# A nanobody against the endoribonuclease YbeY

Let us begin with the starting design, a 119-residue nanobody against YbeY from Actinomycetota, and how it sat on its target.

Target sequence: MEVEARLGDGAQRVDLAPLVDHVRFACAQVGIERATVGLVVISPDEMADISGAHRGTPEPTDVLSFPVDGPEARDWPTEGPPPELGDILICPEAAQEPLTTLAVHGLLHLVGYDHEVDDGEMLALQDDIVHAAGSA

Starting nanobody: QVQLVESGGGLVQAGGSLRLSCAASGSIFSLYAMGWYRQAPGKQRELVATITFVGFIFYADSVKGRFTISRDNAKNTVYLQMNSLKPEDTAVYYCRHVQLTEYGTEDYWGQGTQVTVSS

Predicted structure:
Amino acid sequence: MEVEARLGDGAQRVDLAPLVDHVRFACAQVGIERATVGLVVISPDEMADISGAHRGTPEPTDVLSFPVDGPEARDWPTEGPPPELGDILICPEAAQEPLTTLAVHGLLHLVGYDHEVDDGEMLALQDDIVHAAGSA
Amino acid sequence: QVQLVESGGGLVQAGGSLRLSCAASGSIFSLYAMGWYRQAPGKQRELVATITFVGFIFYADSVKGRFTISRDNAKNTVYLQMNSLKPEDTAVYYCRHVQLTEYGTEDYWGQGTQVTVSS
């Protein structure tokens, strides 16, 4: 499991390690042992630009997911190269939830969960993962 | 609608180099990821290299250090520089674009370009 993470230009400085750890944990919980994932923390201005281009609204949102192989990752062949799940983009200034919850949320979207069209399965799984990972 | 045009394939001796190009035309949303995949006869399609929307680059282990993916967003073009080619690299190489639209993720594939590496 390979998670690459960075702070974007102008982004709020946050500790990336817990976000990376939660993404790794979430992958394991959904049965994905081999994959690559990108995670970037970005500024409100950059998130607003991306949200405007992607969703038609120029306001920043807290997390976006840009899947590549992620929707197919749970049925990925065991031979050959691992799936590239895609990118998770997080804007701390727009967050109304812990950033670690947003990282799990973004990961679940990368792999094909969609809480807007399911029967509550994604948010229930998200809650289970966050509780299992984030006890302090 | 998006059309992908691959070029740069061909026959090359082992140890040689080729550069693949994949240009996208049509209605292109600016938020996209790009990649190269290959399929040899009798084998499953495999990932060669990807470059994501935010610029993360990933390579298959078999090509690390020999292949380099790059992109030119102004031209909507992705490149694969292939150096130190081996007979095992012989395959049809496919370009992939993944675009995010207001209707979700759209996945586009080229028709493929043959790369043949002779010993």
């Amino acid at each position: 499991m390979e998670v690459e993470a960075r702070l974007g230009d102008g982004a709020q400085r946050v500790d990336l390690a817990p976000l990376v750890d939660h993404v790794r944990f979430a992958c394991a919980q959904v049965g994905i042992e081999r994959a690559t994932v990108g995670l970037v923390v970005i500024s409100p201005d950059e998130m607003a630009d991306i949200s405007g281009a992607h969703r038609g609204t120029p306001e920043p949102t807290d997390v976006l997911s840009f899947p590549v192989d992620g929707p197919e990752a749970r049925d990925w062949p065991t031979e050959g190269p691992p799936p590239e799940l895609g990118d998770i983009l997080i804007c701390p200034e727009a967050a109304q939830e812990p950033l670690t919850t947003l990282a799990v949320h973004g990961l679940l979207h990368l792999v094909g969960y969609d809480h807007e069209v399911d029967d509550g399965e994604m948010l229930a799984l998200q809650d289970d993962i966050v509780h299992a990972a984030g006890s302090a | 609608q998006v059309q992908l045009v691959e070029s740069g394939g061909g026959l090359v001796q082992a140890g040689g180099s080729l550069r693949l190009s994949c240009a996208a035309s049509g209605s292109i949303f600016s938020l996209y990821a790009m990649g190269w995949y290959r399929q040899a006869p009798g084998k499953q399609r495999e990932l060669v290299a990807t470059i994501t929307f935010v610029g993360f680059i990933f390579y298959a282990d078999s090509v690390k250090g020999r292949f380099t993916i790059s992109r030119d967003n102004a031209k909507n073009t992705v490149y694969l520089q292939m150096n130190s080619l081996k007979p095992e690299d012989t395959a049809v190489y496919y370009c992939r674009h993944v675009q995010l639209t207001e209707y979700g993720t759209e996945d586009y594939w080229g028709q493929g370009t043959q790369v043949t590496v002779s010993s």

Every structure and binding effect here was computed, and none was measured. Numbering is sequential along each chain, not an antibody scheme, and mutations always refer to the binder.

CDR2 made most of the contacts. Binder V54, F56 and F58 lay across the target's strands, T52 hydrogen-bonded to target D87, and F53 rested against target I50 and F66. In CDR3, R96 paired with target D69 and L100 met target H54 and F66. CDR1 touched a helix at target A53, while the framework reached target D69 and P81.

Each candidate was built on the best design so far and compared with it.

## CDR2 and the target's strands

The first candidate, T52I, was far inferior by the score. Threonine had hydrogen-bonded to target D87 and packed against it and E84. Isoleucine has no hydroxyl to offer those carboxylates, a plausible explanation, although the candidate gave no reliable pose to inspect.

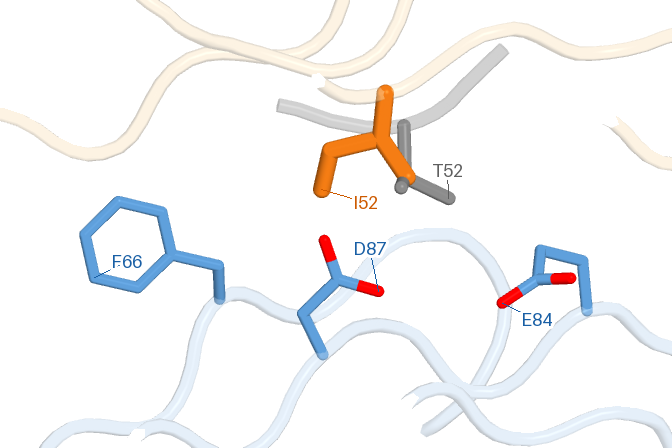
T52I overlaid on the earlier pose near target F66, E84 and D87, with the old side chain gray, the new one orange and target residues blue. Only one of the repeated predictions is pictured each time, with dashes for its possible hydrogen bonds; the text follows the consensus of the predictions, so the two can differ.

With V54E/F58L, predicted binding was greatly reduced, and no dependable pose emerged. Binder V54 had nestled against target V40, D87 and L89, its backbone bonding to R6 and D87, while F58 covered target E4, T36 and E84. A glutamate beside D87 and hydrophobic residues seems a poor match, but we cannot separate the two mutations.

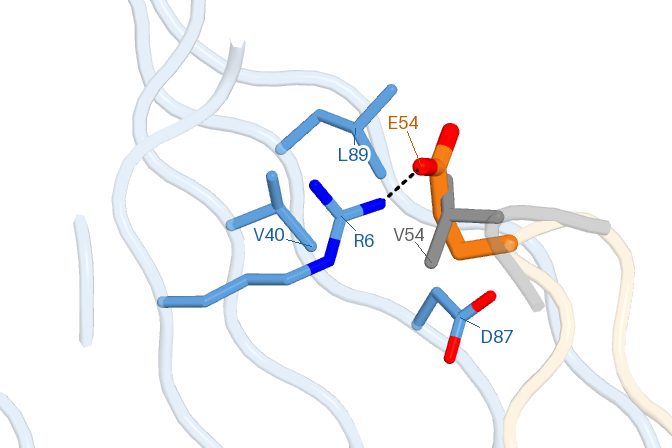
V54E with target R6, V40, D87 and L89.

F53H was predicted to be deleterious. The phenylalanine had leaned on target I50 and F66, and the smaller, more polar histidine may suit that greasy patch less well. Its own placement was uncertain.

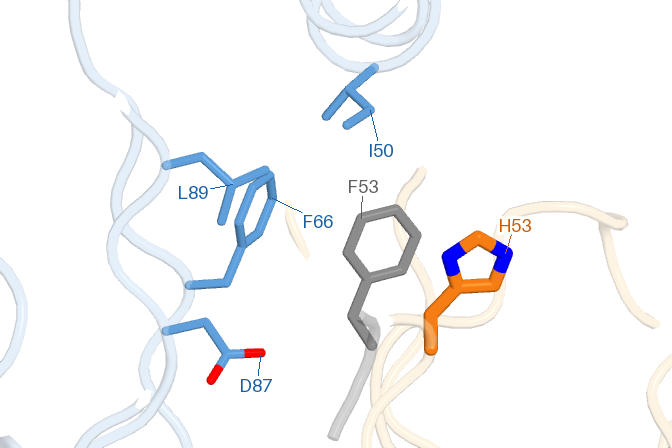
F53H with target I50, F66, D87 and L89.

F58R left predicted binding essentially unchanged. Where the ring had packed, arginine formed salt bridges with target E4 and E84 and hydrogen bonds to T36 and the V37 backbone. Notice that extra bonds need not bring a gain, perhaps because charged groups must shed water to make them.

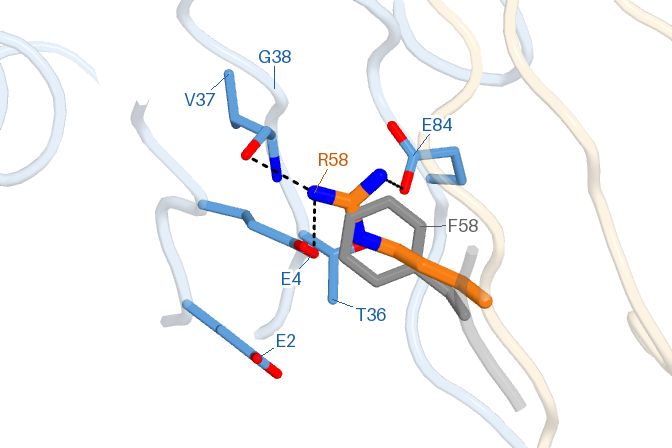
F58R with target E4, T36, V37 and E84.

T52K was likewise predicted to be neutral. Lysine replaced threonine's hydrogen bond with salt bridges to target E84 and D87 and a bond to the G86 backbone. Meanwhile, binder V54 lost its backbone bond to D87, and F58 slipped off target E4 and E84, which may have cancelled the benefit. The starting design remained the best so far.

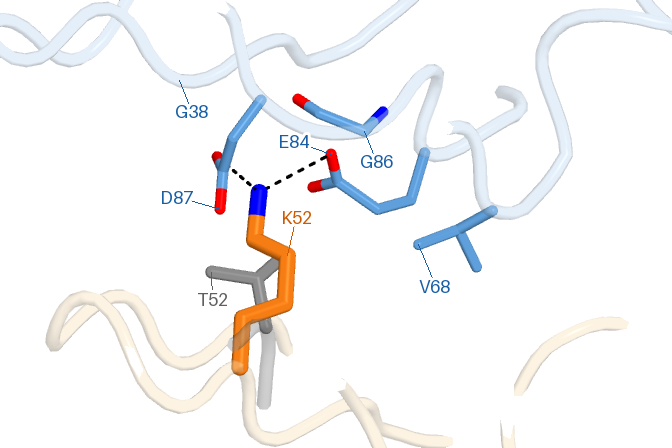
T52K with target E84, G86 and D87.

## The helix, the D69 loop and the acidic patch

E102S, in CDR3, improved predicted binding and was carried forward. Both glutamate and serine only grazed target H54. Elsewhere, binder T105 gained contact with target P67 and F53 lost target I50. Removing a negative charge near an acidic target may have helped, but the contacts do not settle it.

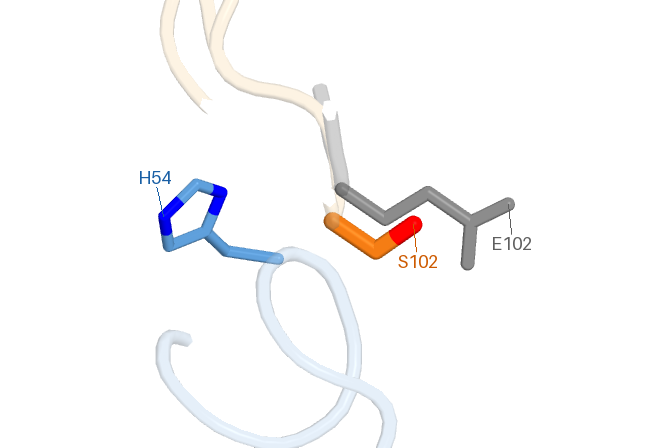
E102S beside target H54.

Back in CDR2, T52L was predicted to be strongly deleterious and could not be placed reliably. Leucine, like isoleucine, cannot replace threonine's hydrogen bond to target D87.

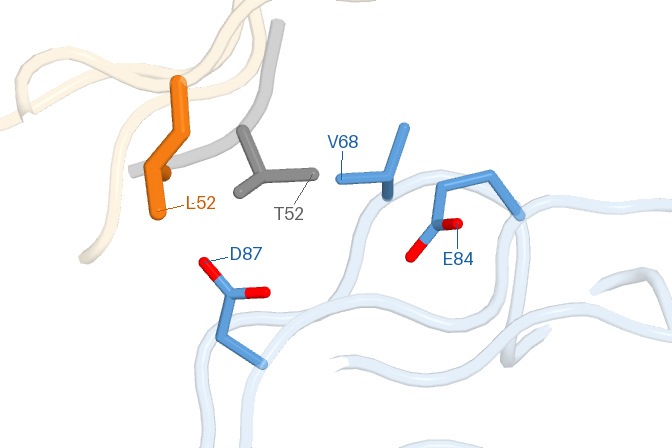
T52L overlaid on the earlier pose near target V68, E84 and D87.

T52I then returned, now alongside S102, and was again far inferior by the score, with no trustworthy pose. Since lysine was tolerated, position 52 seemed to need a polar partner for target D87 more than a particular size.

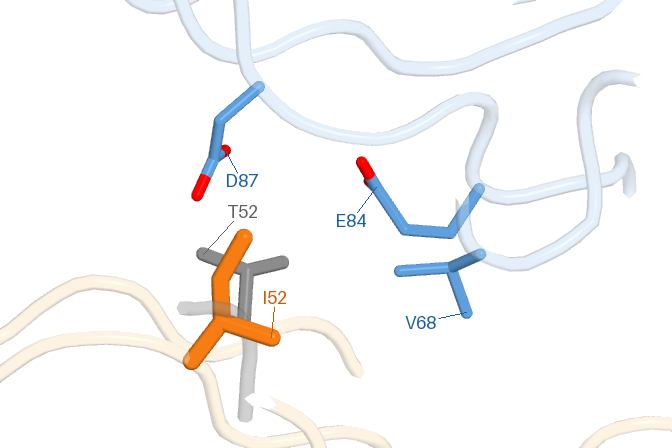
T52I overlaid on the preceding pose near target V68, E84 and D87.

R96S sharply reduced predicted binding. This CDR3 arginine had formed a salt bridge with target D69 and a hydrogen bond to the V68 backbone. Serine is uncharged and probably too short for either job, though the model found no convincing pose.

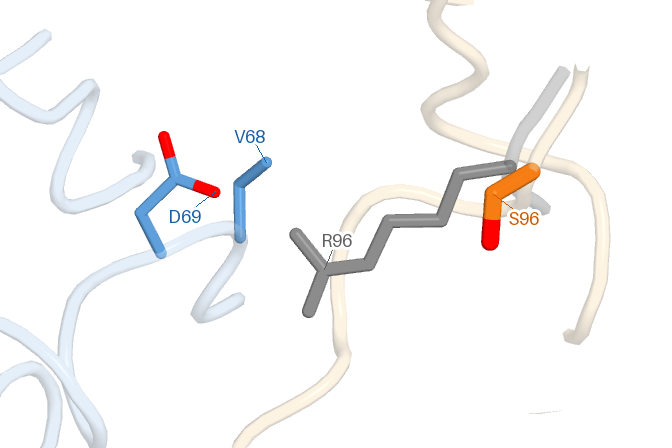
R96S overlaid on the earlier pose near target V68 and D69.

The pair L31V/S102L was inferior by the score. Binder 31 lost its faint contact with target A53, and binder 102 brushed target R55 instead of H54. Binder Y32 engaged target F66 and D87, while F53 lost its contacts with both and T52 left target E84. That rearrangement may have been costly, but neither mutation can be singled out.

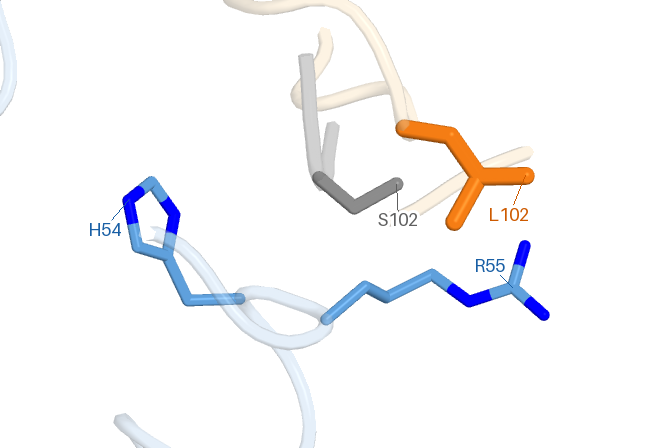
S102L with target H54 and R55.

F56I was predicted to be highly deleterious and left the pose unresolved. The CDR2 phenylalanine had spread over target E4, R6, G38 and V40. Glycine leaves a strand's surface open, and a flat ring probably covers it better than a branched isoleucine.

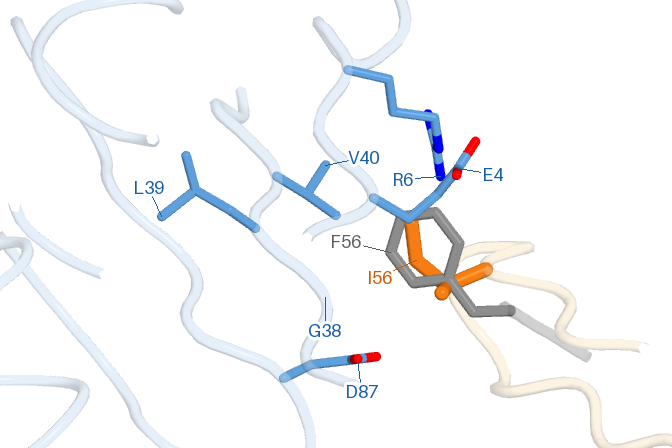
F56I with target E4, R6, G38 and V40.

Predicted binding was reduced by T50K, at the start of CDR2. Threonine had packed against target E84, and lysine added a salt bridge to it and a hydrogen bond to target T36. However, binder T52 lost contact with E84, and binder V54 and R96 lost hydrogen bonds to target D87 and V68, respectively. The long side chain apparently unsettled its neighbours.

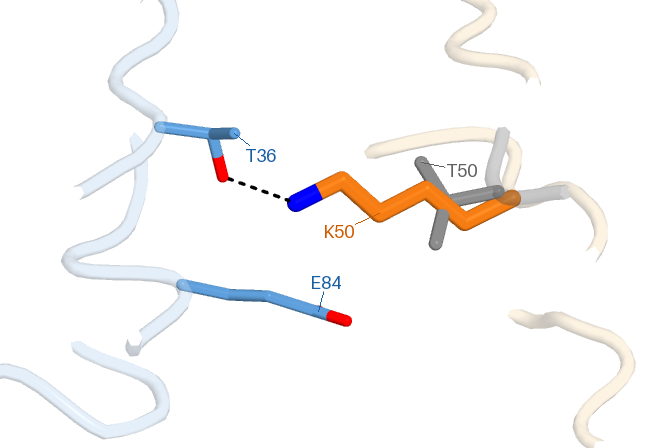
T50K with target T36 and E84, the old binder overlaid on the new pose.

F58R/S102R was superior by the score, and both mutations were kept. Binder R58 again formed salt bridges with target E4 and E84 and bonded to the V37 backbone. R102 skimmed target A53 through G56, where serine had reached only H54. The earlier neutrality of F58R hints at a role for R102, but neither was tested alone on this background.

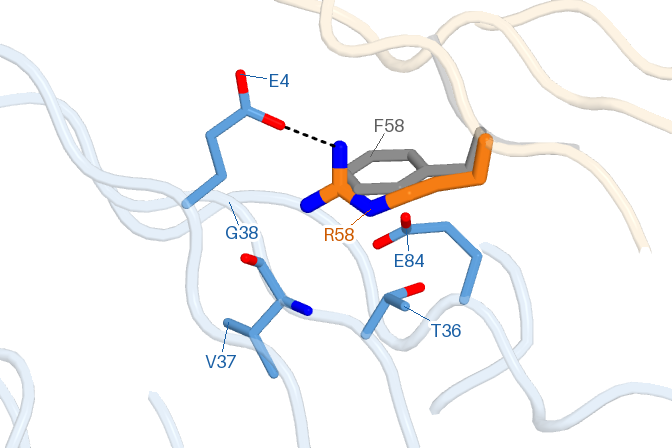
F58R with target E4, T36, V37 and E84.

## Around target P67, V68 and E84

T105N, in CDR3, was predicted to be beneficial and joined the design. Threonine by then had no steady contact, and asparagine only just reached target P67. Binder T50 gained packing on target E84 and R58 a bond to target T36, while binder T101 lost a backbone bond to target H54. The benefit may have been indirect.

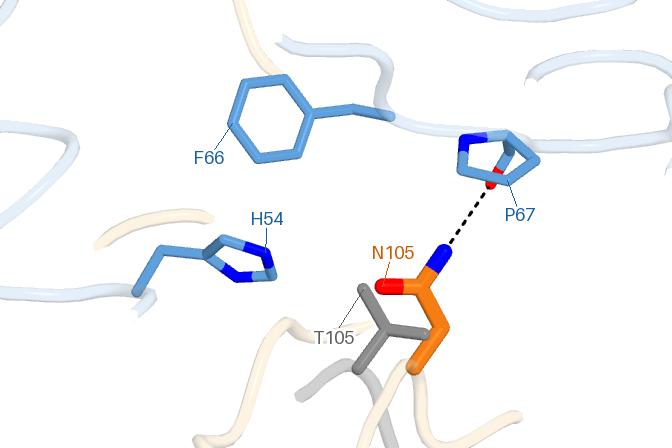
T105N with target H54, F66 and P67.

T50V improved predicted binding and was also retained. Valine, similar in shape to threonine but nonpolar, gave up the packing on target E84 and lightly touched target V68. Binder L31 and N105 settled against target I50 and P67, respectively. Given the lysine result, a compact, nonpolar residue may let the surrounding loops sit better.

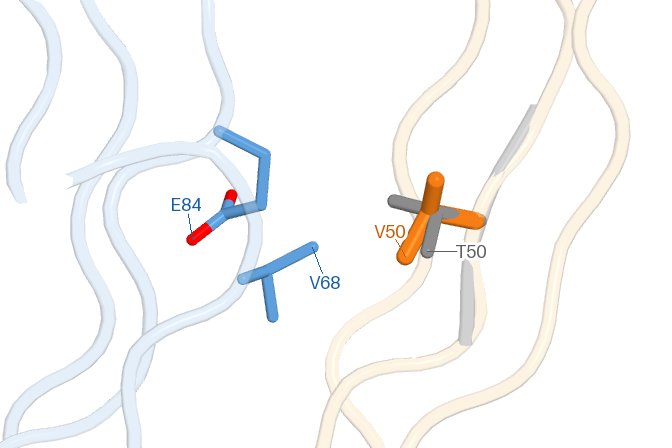
T50V with target V68 and E84.

R96Q was far inferior by the score. Glutamine barely reached target V68, losing both the bond to its backbone and the salt bridge to D69. Binder L31 and L100 also lost backbone bonds to target H54, and a few new contacts elsewhere did not compensate. Together with serine, this suggested that arginine's charge and reach mattered.

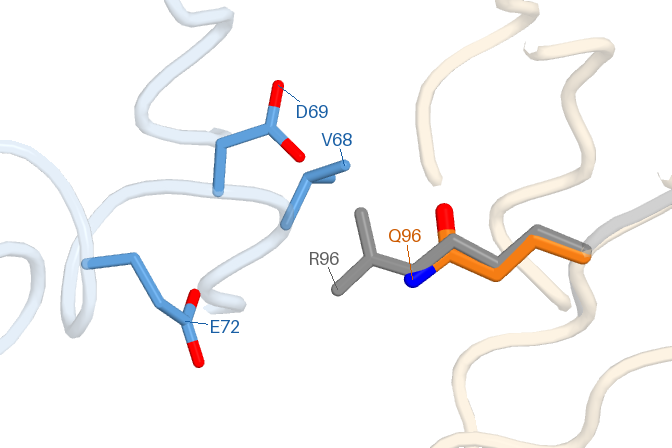
R96Q with target V68, D69 and E72.

For R58H, predicted binding was about the same, and arginine stayed. Histidine exchanged the salt bridges with target E4 and E84 for hydrogen bonds and still packed against T36. This site evidently accepted several kinds of large side chain.

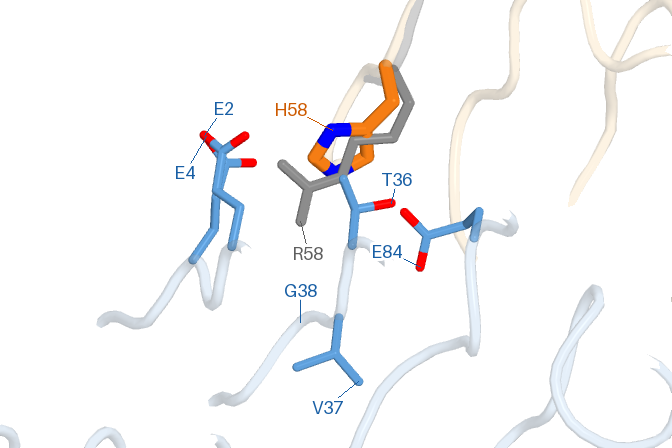
R58H with target E4, T36 and E84.

S30G/L100D was predicted to be neutral and was not kept. In CDR1, glycine lost serine's hydrogen bond to target H54, and binder F29 lost its packing there. In CDR3, aspartate preserved leucine's contacts with target H54 and F66 and added a salt bridge to R55. Gain and loss may have balanced.

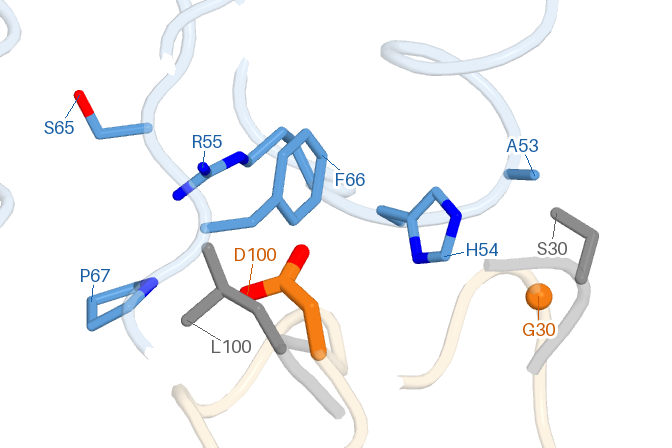
S30G and L100D with target H54, R55 and F66.

## What this target wants from a binder

The best design overall carried T50V/F58R/E102R/T105N. It was far superior to the start by the score, and its interface was modelled with confidence.

Final nanobody: QVQLVESGGGLVQAGGSLRLSCAASGSIFSLYAMGWYRQAPGKQRELVAVITFVGFIRYADSVKGRFTISRDNAKNTVYLQMNSLKPEDTAVYYCRHVQLTRYGNEDYWGQGTQVTVSS

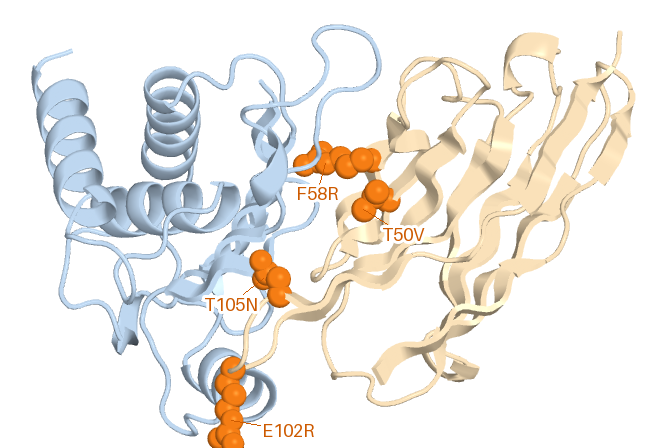
The final complex, with the target pale blue, the binder pale orange and side chains that differ from the start as orange spheres.

The predictions favored keeping the original core. That meant binder R96 against target V68 and D69, a polar residue at binder 52 facing target D87, and phenylalanines at binder 53 and 56, over target F66 and the strands around G38. Binder V54 fitted beside target V40 and L89, though it was never changed alone.

Around that core, they favored a compact valine at binder 50, asparagine at 105 near target P67, and serine over glutamate at 102, where arginine also did well in combination with R58. Binder 58 accepted phenylalanine, arginine or histidine opposite target E4 and E84.

They argued against aliphatic residues at binder 52, against replacing the phenylalanines at 53 and 56 with histidine and isoleucine, and against shorter, uncharged residues at 96. Lysine at 50 offered a broader caution: a new salt bridge was no predicted gain when established contacts were lost along with it.